# Substitutions in a minibinder against 7-cyano-7-deazaguanine synthase

The starting design was a 78-residue minibinder that rested three strands and two helices against 7-cyano-7-deazaguanine synthase from Cupriavidus taiwanensis. All structures and binding outcomes described here were predicted by computation, and none came from an assay.

Target sequence: MTQRAIVLLSGGLDSATVLAMARAQGFETYALSMRYGQRHSSELEAAKRVAAALGAVRHEIVDLDLRRFGGSALTDDALEVPTDGASGGIPVTYVPARNTIMLSLALGWAEAVGGRDLFFGANAVDYSGYPDCRPEYVAAYETLANLATKAGVEGDRFRVHAPIIDMTKGEIIRAGIALGVDYSLTVSCYQADDDGRACGVCDSCRIRRAGFEAAGVPDPTRYQAAA

Starting binder sequence: MRVGGYSLEITIEDEIRNGREVFVAYLKIFKGGEFVEEIIIPFHKELQFFHAKNTEDAERRIREFMEKLFENKVKQLQ

Computed backbone of the complex, before any changes:
């Protein structure tokens, strides 16, 4: 019996690896992407390439414009994306409640299609400052999912998976390559250009570059012209 | 286990990562007895990545996952 899983797919390195891991566990995968903040759609184009390459059965893109709320360097044009690695507390690149919003869309879709498994790329190693990337958050959301749905209340329980939560970027990359992920298809940069070229200086770019170095794998990332 | 002239060795150890207890799976890949590569994956015990019932079940599921990872890796090496 083939089980269906909803996988949050941003087009980045982490979510691509999570999709491959769900597939490797035997799930029929349904990829969910959100078009929310603004800058451009190179991440969504990457998500489409990744979904196709890794054999997702369906890929749904939901429009939800979070720019109306502001409050993040990733959604608020008045805030700058940090270019140094120093940060205390919750980073300015945190998008308020993003994983909760995304998982709740995934939950509704999972119940509608008879799936009970939600996968997302929460990582407590590289993103420990983000409250919705912590193990206690994942456990709390799973409790919520089973209280908030007819299926869950009736005992047909949902499971929330964060398979890369304790992995370093280098470990993620090596596992993903072994699972057939082509990271040249992905876009991880907080401020990629319209062609998906990475800025090379944001926190995401620094973590990604260091990850390929730690994995001992040539960095396939296309970078913008010198900063 | 052997596929296409390759063999594997899986060890699973208890470790602490970032203050959390994890199972760390070490997959070593050999060809003709010679070491080729090692792939390392930590699995968070409390989240029970595989939603296992107990430690024995968790280790069995981890081995199954690492075996699938090995099979995919061998396809790339051939």
């Amino acid at each position: 019996m083939t089980q269906r899983a909803i996988v949050l797919l941003s087009g980045g390195l982490d979510s691509a690896t999570v999709l491959a891991m769900a597939r490797a566990q035997g799930f029929e995968t349904y990829a969910l992407s959100m078009r929310y903040g603004q800058r451009h759609s190179s991440e969504l184009e990457a998500a489409k390439r990744v979904a196709a390459a890794l054999g997702a059965v369906r890929h749904e893109i939901v429009d939800l414009d979070l720019r109306r709320f502001g409050g993040s360097a990733l959604t608020d044009d008045a805030l700058e994306v940090p270019t140094d690695g120093a940060s205390g507390g919750i980073p300015v690149t945190y998008v308020p409640a993003r994983n909760t919003i995304m998982l709740s869309l995934a939950l509704g879709w999972a119940e509608a299609v008879g799936g009970r498994d939600l996968f997302f790329g929460a990582n407590a190693v590289d993103y420990s400052g983000y409250p919705d990337c912590r193990p206690e958050y994942v456990a709390a959301y799973e409790t919520l999912a089973n209280l908030a749905t007819k299926a869950g209340v009736e005992g047909d329980r949902f499971r929330v998976h964060a398979p890369i939560i304790d992995m370093t970027k280098g470990e993620i990359i090596r596992a993903g390559i072994a699972l057939g992920v082509d990271y040249s298809l992905t876009v991880s940069c907080y401020q990629a250009d319209d062609d998906g070229r990475a800025c090379g200086v944001c926190d995401s770019c620094r973590i990604r570059r260091a990850g390929f170095e730690a994995a001992g794998v040539p960095d396939p990332t296309r970078y913008q012209a010198a900063a | 286990m052997r596929v296409g002239g390759y063999s594997l060795e899986i060890t699973i150890e208890d470790e602490i990562r970032n203050g959390r207890e994890v199972f760390v799976a070490y997959l070593k890949i050999f060809k003709g007895g010679e070491f080729v590569e090692e792939i390392i994956i930590p699995f968070h015990k409390e989240l029970q990545f595989f939603h296992a019932k107990n430690t024995e079940d968790a280790e069995r599921r981890i081995r199954e996952f690492m075996e699938k990872l090995f099979e995919n890796k061998v396809k790339q090496l051939q």

The binder's strands covered the target's loop at D166 and M167 and formed salt bridges to target E171 and R174. Its first helix lay across target P135, V138 and E142, while its second met target M21, Q25, A178 and L179. Each mutant was made from, and compared with, the current lead, initially the starting design.

(1) E46M replaced a glutamate in the binder's first helix that had no stable contact with the target. The mutant showed better predicted binding and became the current lead. M46 packed against target P135, and binder R20 reached target A124. A flexible, nonpolar side chain probably suited the proline ring better than a carboxylate did.

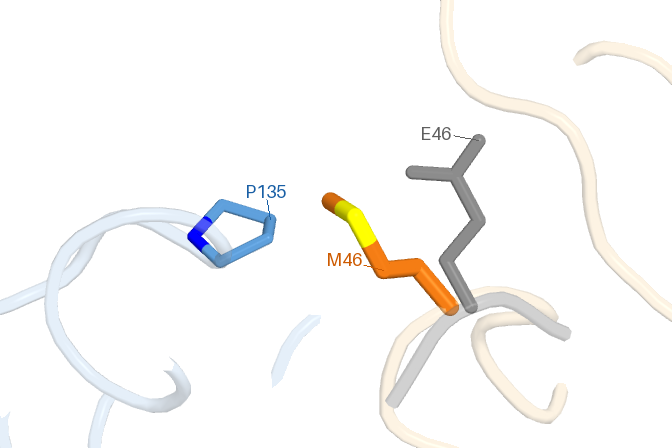
E46M beside target P135, with the old side chain in gray, the new one in orange and the target in blue. Each close-up shows one of several predicted models, with close polar atoms joined by dashes; the text follows the consensus of the predictions, so the two can differ.

(2) L69I altered a leucine in the binder's second helix that touched target A178 and L179. In this mutant, the modelled interaction was essentially preserved, and the current lead was kept. I69 touched only L179. Binder I39 and I40 gained contacts along the same target helix while R20, I41 and H44 lost some of theirs, so the changes may have cancelled out.

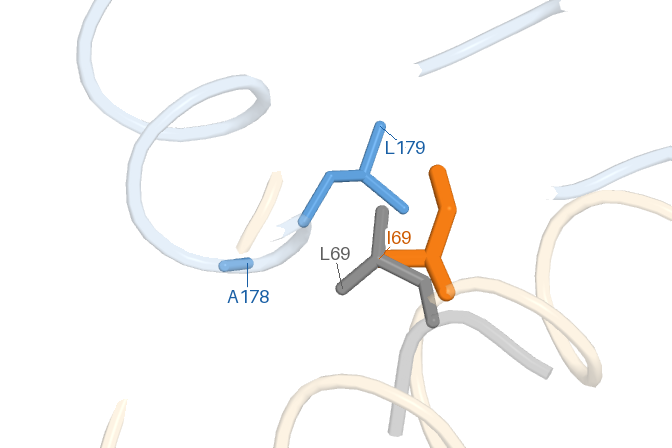
L69I with target A178 and L179.

(3) P42A was paired with L69I. Binder P42, in the third strand, lay against target D166, M167 and E171, and L69 against A178 and L179. The pair was predicted to improve binding and was carried forward. A42 retained only D166 and I69 only L179, but binder R17 gained a hydrogen bond to the D166 backbone and I40 met E171. Since L69I alone had been neutral, removing the proline probably helped in this setting, perhaps by letting the strands settle differently.

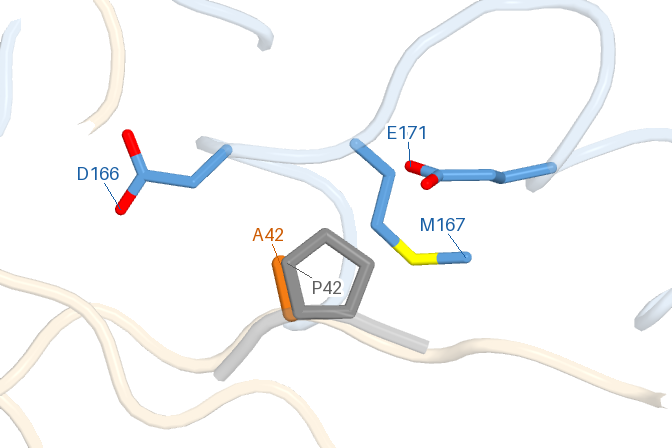
P42A with target D166, M167 and E171.

(4) R17Y, V22Y and R61W introduced aromatic rings. Binder R17 had hydrogen-bonded to the backbone of target D166 and formed a salt bridge with E171, V22 had touched D166, and R61 had sat near the like-charged target R159. Placed in the current lead, these substitutions shifted predicted binding very unfavorably and were dropped. The binder could no longer be positioned reliably. Loss of the salt bridge or crowding near D166 may have contributed, but no single substitution could be blamed.

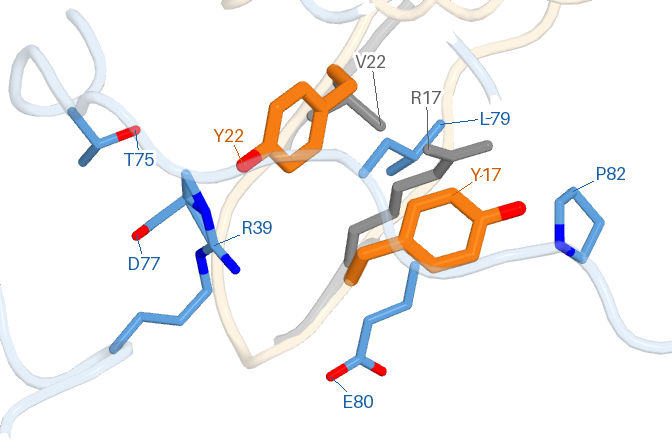
R17Y and V22Y, with the old binder laid onto the new pose, near target R39, T75, D77, L79, E80 and P82.

(5) H44N, F49M and K73R were made together. Binder H44 packed against target P135 and D166, with a backbone hydrogen bond to the latter. F49 had no persistent contact in the current lead, and K73 touched target A178. The computed effect on binding was favorable, and all three were retained. N44 kept P135 and hydrogen-bonded to D166, M49 remained free, and R73 stayed on A178, while binder F50 gained target A139. Asparagine plausibly made a compact partner for the aspartate, although its contribution was not isolated.

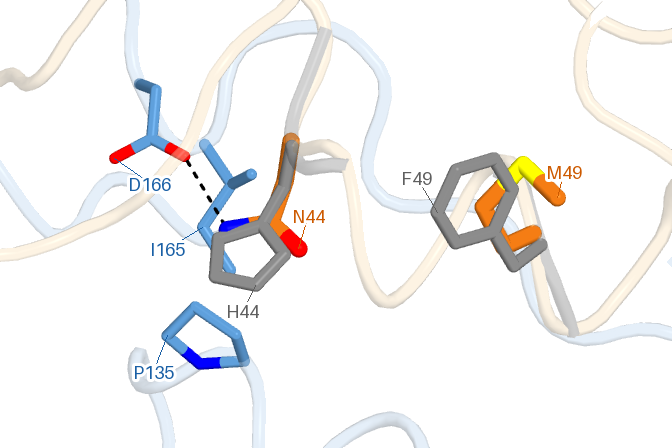
H44N and F49M with target P135, I165 and D166.

(6) I41L and L47F changed two hydrophobic binder residues. I41 touched target M167 and A175, and L47 sat among target P135, V138, A139 and I165. Predicted binding worsened, and neither substitution was kept. L41 lost A175, and F47 exchanged A139 for A162. Binder M46 and M49 gained contacts, whereas F50 and N72 lost theirs. The larger ring may have displaced the first helix, though the change at position 41 could also have mattered.

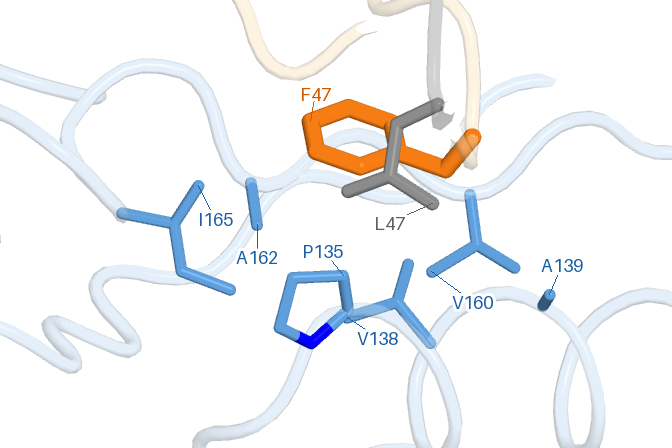
L47F with target P135, V138, A139, V160, A162 and I165.

(7) F30Y, A42P and H51R were combined. Binder F30 had no lasting target contact, A42 touched target D166, and H51 hydrogen-bonded to target E142 while lying against R159 and H161. The mutant showed about the same predicted binding and was not adopted. Y30 stayed clear of the target, and P42 regained M167. R51 left E142 for a salt bridge with target D117 and hydrogen bonds to the R116 and R157 backbones, close to the positive R159. These exchanges may have balanced, and any advantage of alanine at position 42 appeared to depend on context.

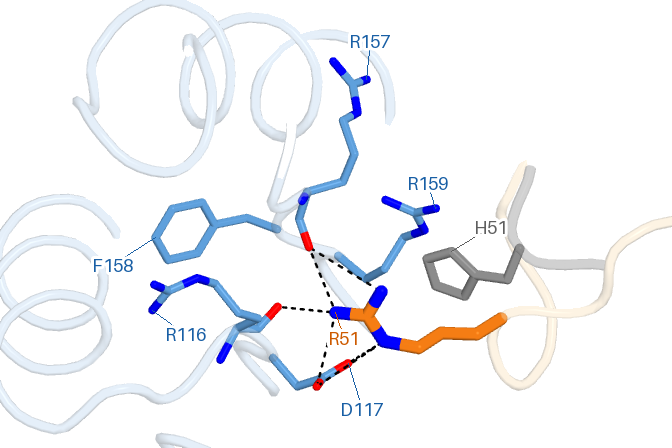
H51R, with the old binder laid onto the new pose, near target R116, D117, R157, F158 and R159.

(8) V22N placed an amide in the binder's second strand, where valine had touched target D166. The modelled interaction was preserved, and the current lead stood. N22 added a hydrogen bond to D166, but packing against target A139 and L179 diminished elsewhere. The new bond may only have repaid those losses and the cost of stripping water from the amide.

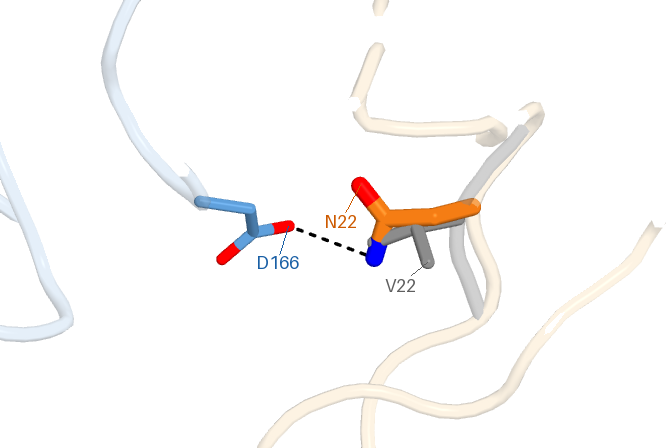
V22N with target D166.

(9) R20Y, H51Y and N72S came next. Binder R20 touched target P135 and formed a salt bridge with D166, H51 engaged target E142, R159 and H161, and N72 touched target L179. The set was predicted to impair binding slightly and was set aside. Y20 kept P135 but traded the salt bridge for a hydrogen bond to target E136. Y51 kept E142 and R159, lost H161 and bonded to the target's V160 backbone, while S72 bonded to its A178 backbone. The added hydrogen bonds apparently did not quite make up for what was lost.

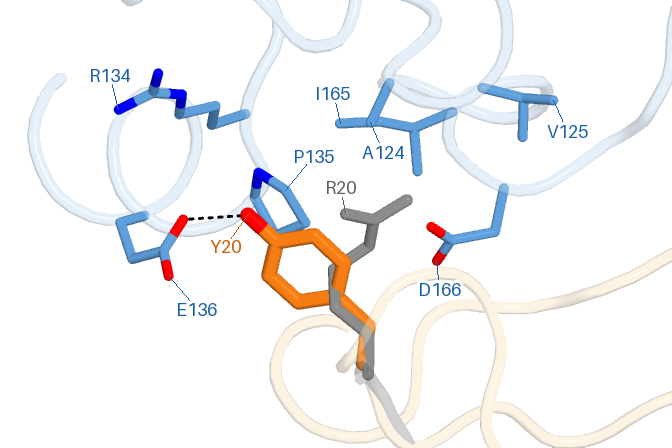
R20Y with nearby target residues including P135, E136 and D166.

(10) H51R alone replaced the binder histidine that contacted target E142, R159 and H161. It left predicted binding about where it was, and the histidine stayed. R51 again reached target D117 and the R116 and R157 backbones. Giving up E142, sitting near the positive R159 and losing the packing of binder F50 probably offset these gains.

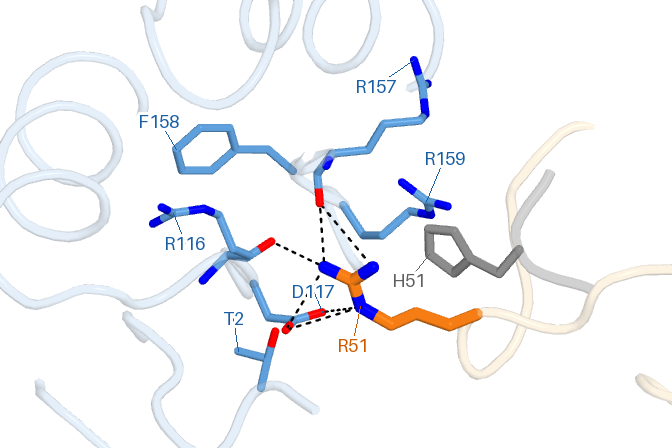
H51R, with the old binder laid onto the new pose, among target residues including R116, D117, R157 and R159.

(11) F50R was paired with H51R. Binder F50 lay against target A139 and E142, next to the contacts of H51 with E142, R159 and H161. The computed effect on binding was negligible, and the current lead was unchanged. R50 kept A139 and hydrogen-bonded to target T143, R51 bonded to the target's V160 backbone, and both formed salt bridges with E142. Neighboring arginines sharing a carboxylate near target R159 may have had little net benefit.

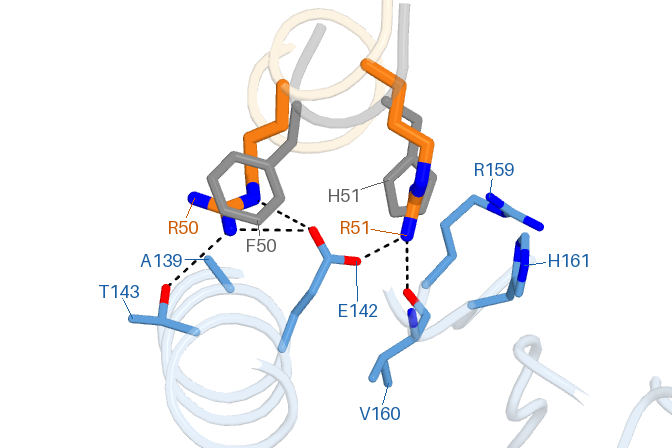
F50R and H51R with target A139, E142, T143, R159, V160 and H161.

(12) H51Y alone put a larger ring where the binder's histidine met target E142, R159 and H161. The predicted verdict was weaker binding, and the mutant was dropped. Y51 hydrogen-bonded to E142 and the target's V160 backbone but lost H161. Binder A42 also came away from target D166, and L47 from I165, suggesting that accommodating tyrosine disturbed the surrounding fit.

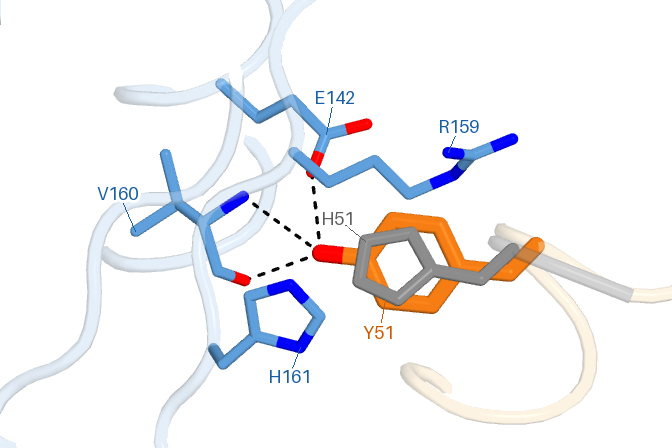
H51Y with target E142, R159, V160 and H161.

(13) R20Y and H51R replaced the binder arginine on target P135 and D166 and the histidine on target E142, R159 and H161. The mutant showed poorer predicted binding and was not retained. Y20 again bonded to target E136 instead of D166, and R51 formed a salt bridge with E142. Because H51R alone had been neutral, R20Y was the likelier cause, probably through loss of the charge pair with D166.

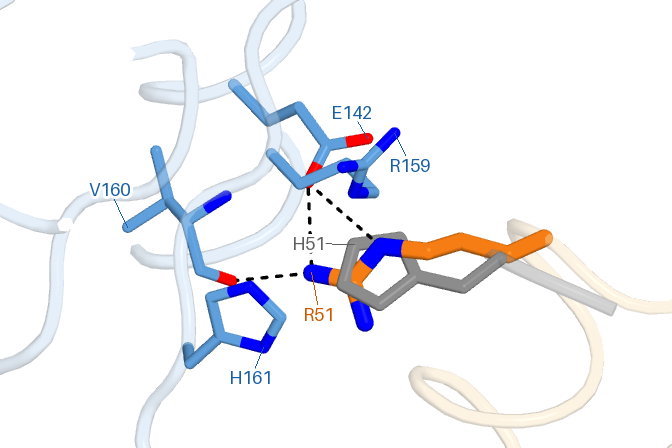
H51R with target E142, R159, V160 and H161.

(14) I41V, F50R and N72S were combined. Binder I41 had touched target M167 and A175, F50 target A139 and E142, and N72 target L179. In this mutant, the modelled interaction was slightly strengthened, and it became the current lead. V41 kept only M167. R50 formed a salt bridge with E142 and hydrogen bonds to target T143 and the A139 backbone, while S72 kept L179 and bonded to the target's A178 backbone. Binder M46 and K68 also reached target A139 and A24, respectively. The polar contacts may have supplied the small gain, but no substitution could be credited individually.

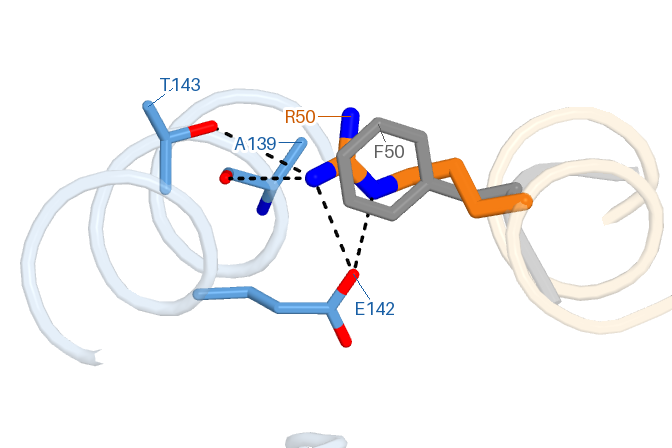
F50R with target A139, E142 and T143.

This last mutant was the best design overall, with far better predicted binding than the start and a confidently modelled interface. It carried I41V, P42A, H44N, E46M, F49M, F50R, L69I, N72S and K73R.

Final binder sequence: MRVGGYSLEITIEDEIRNGREVFVAYLKIFKGGEFVEEIIVAFNKMLQMRHAKNTEDAERRIREFMEKIFESRVKQLQ

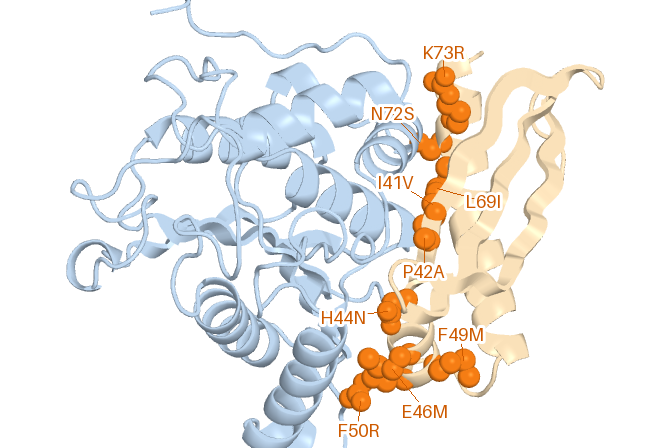
The final complex, with the target in pale blue, the binder in pale orange and side chains that differ from the start as orange spheres.

The predictions favored a binder with moderately sized nonpolar side chains on the target's hydrophobic patches: M46 and L47 around target P135 and A139, I39 and V41 on A175, A178 and M167, and isoleucine or leucine at position 69 on L179. Only E46M improved predicted binding as a lone substitution. Binder F65 on target M21 and Q25, E37 on R174, and Q76 on the I177 and A178 backbones also belonged to the interface but were never varied.

Around this packing, the predictions favored positive or hydrogen-bonding partners for the target's acidic residues: binder R17 for E171, R20 and N44 for D166, and R50 and H51 for E142. Support for most of these came from combined substitutions, and arginine was tolerated at position 51 without benefit. The predictions disfavored tyrosine at binder position 51 and probably at 20, the I41L and L47F pair, and above all the joint introduction of aromatic rings at positions 17, 22 and 61.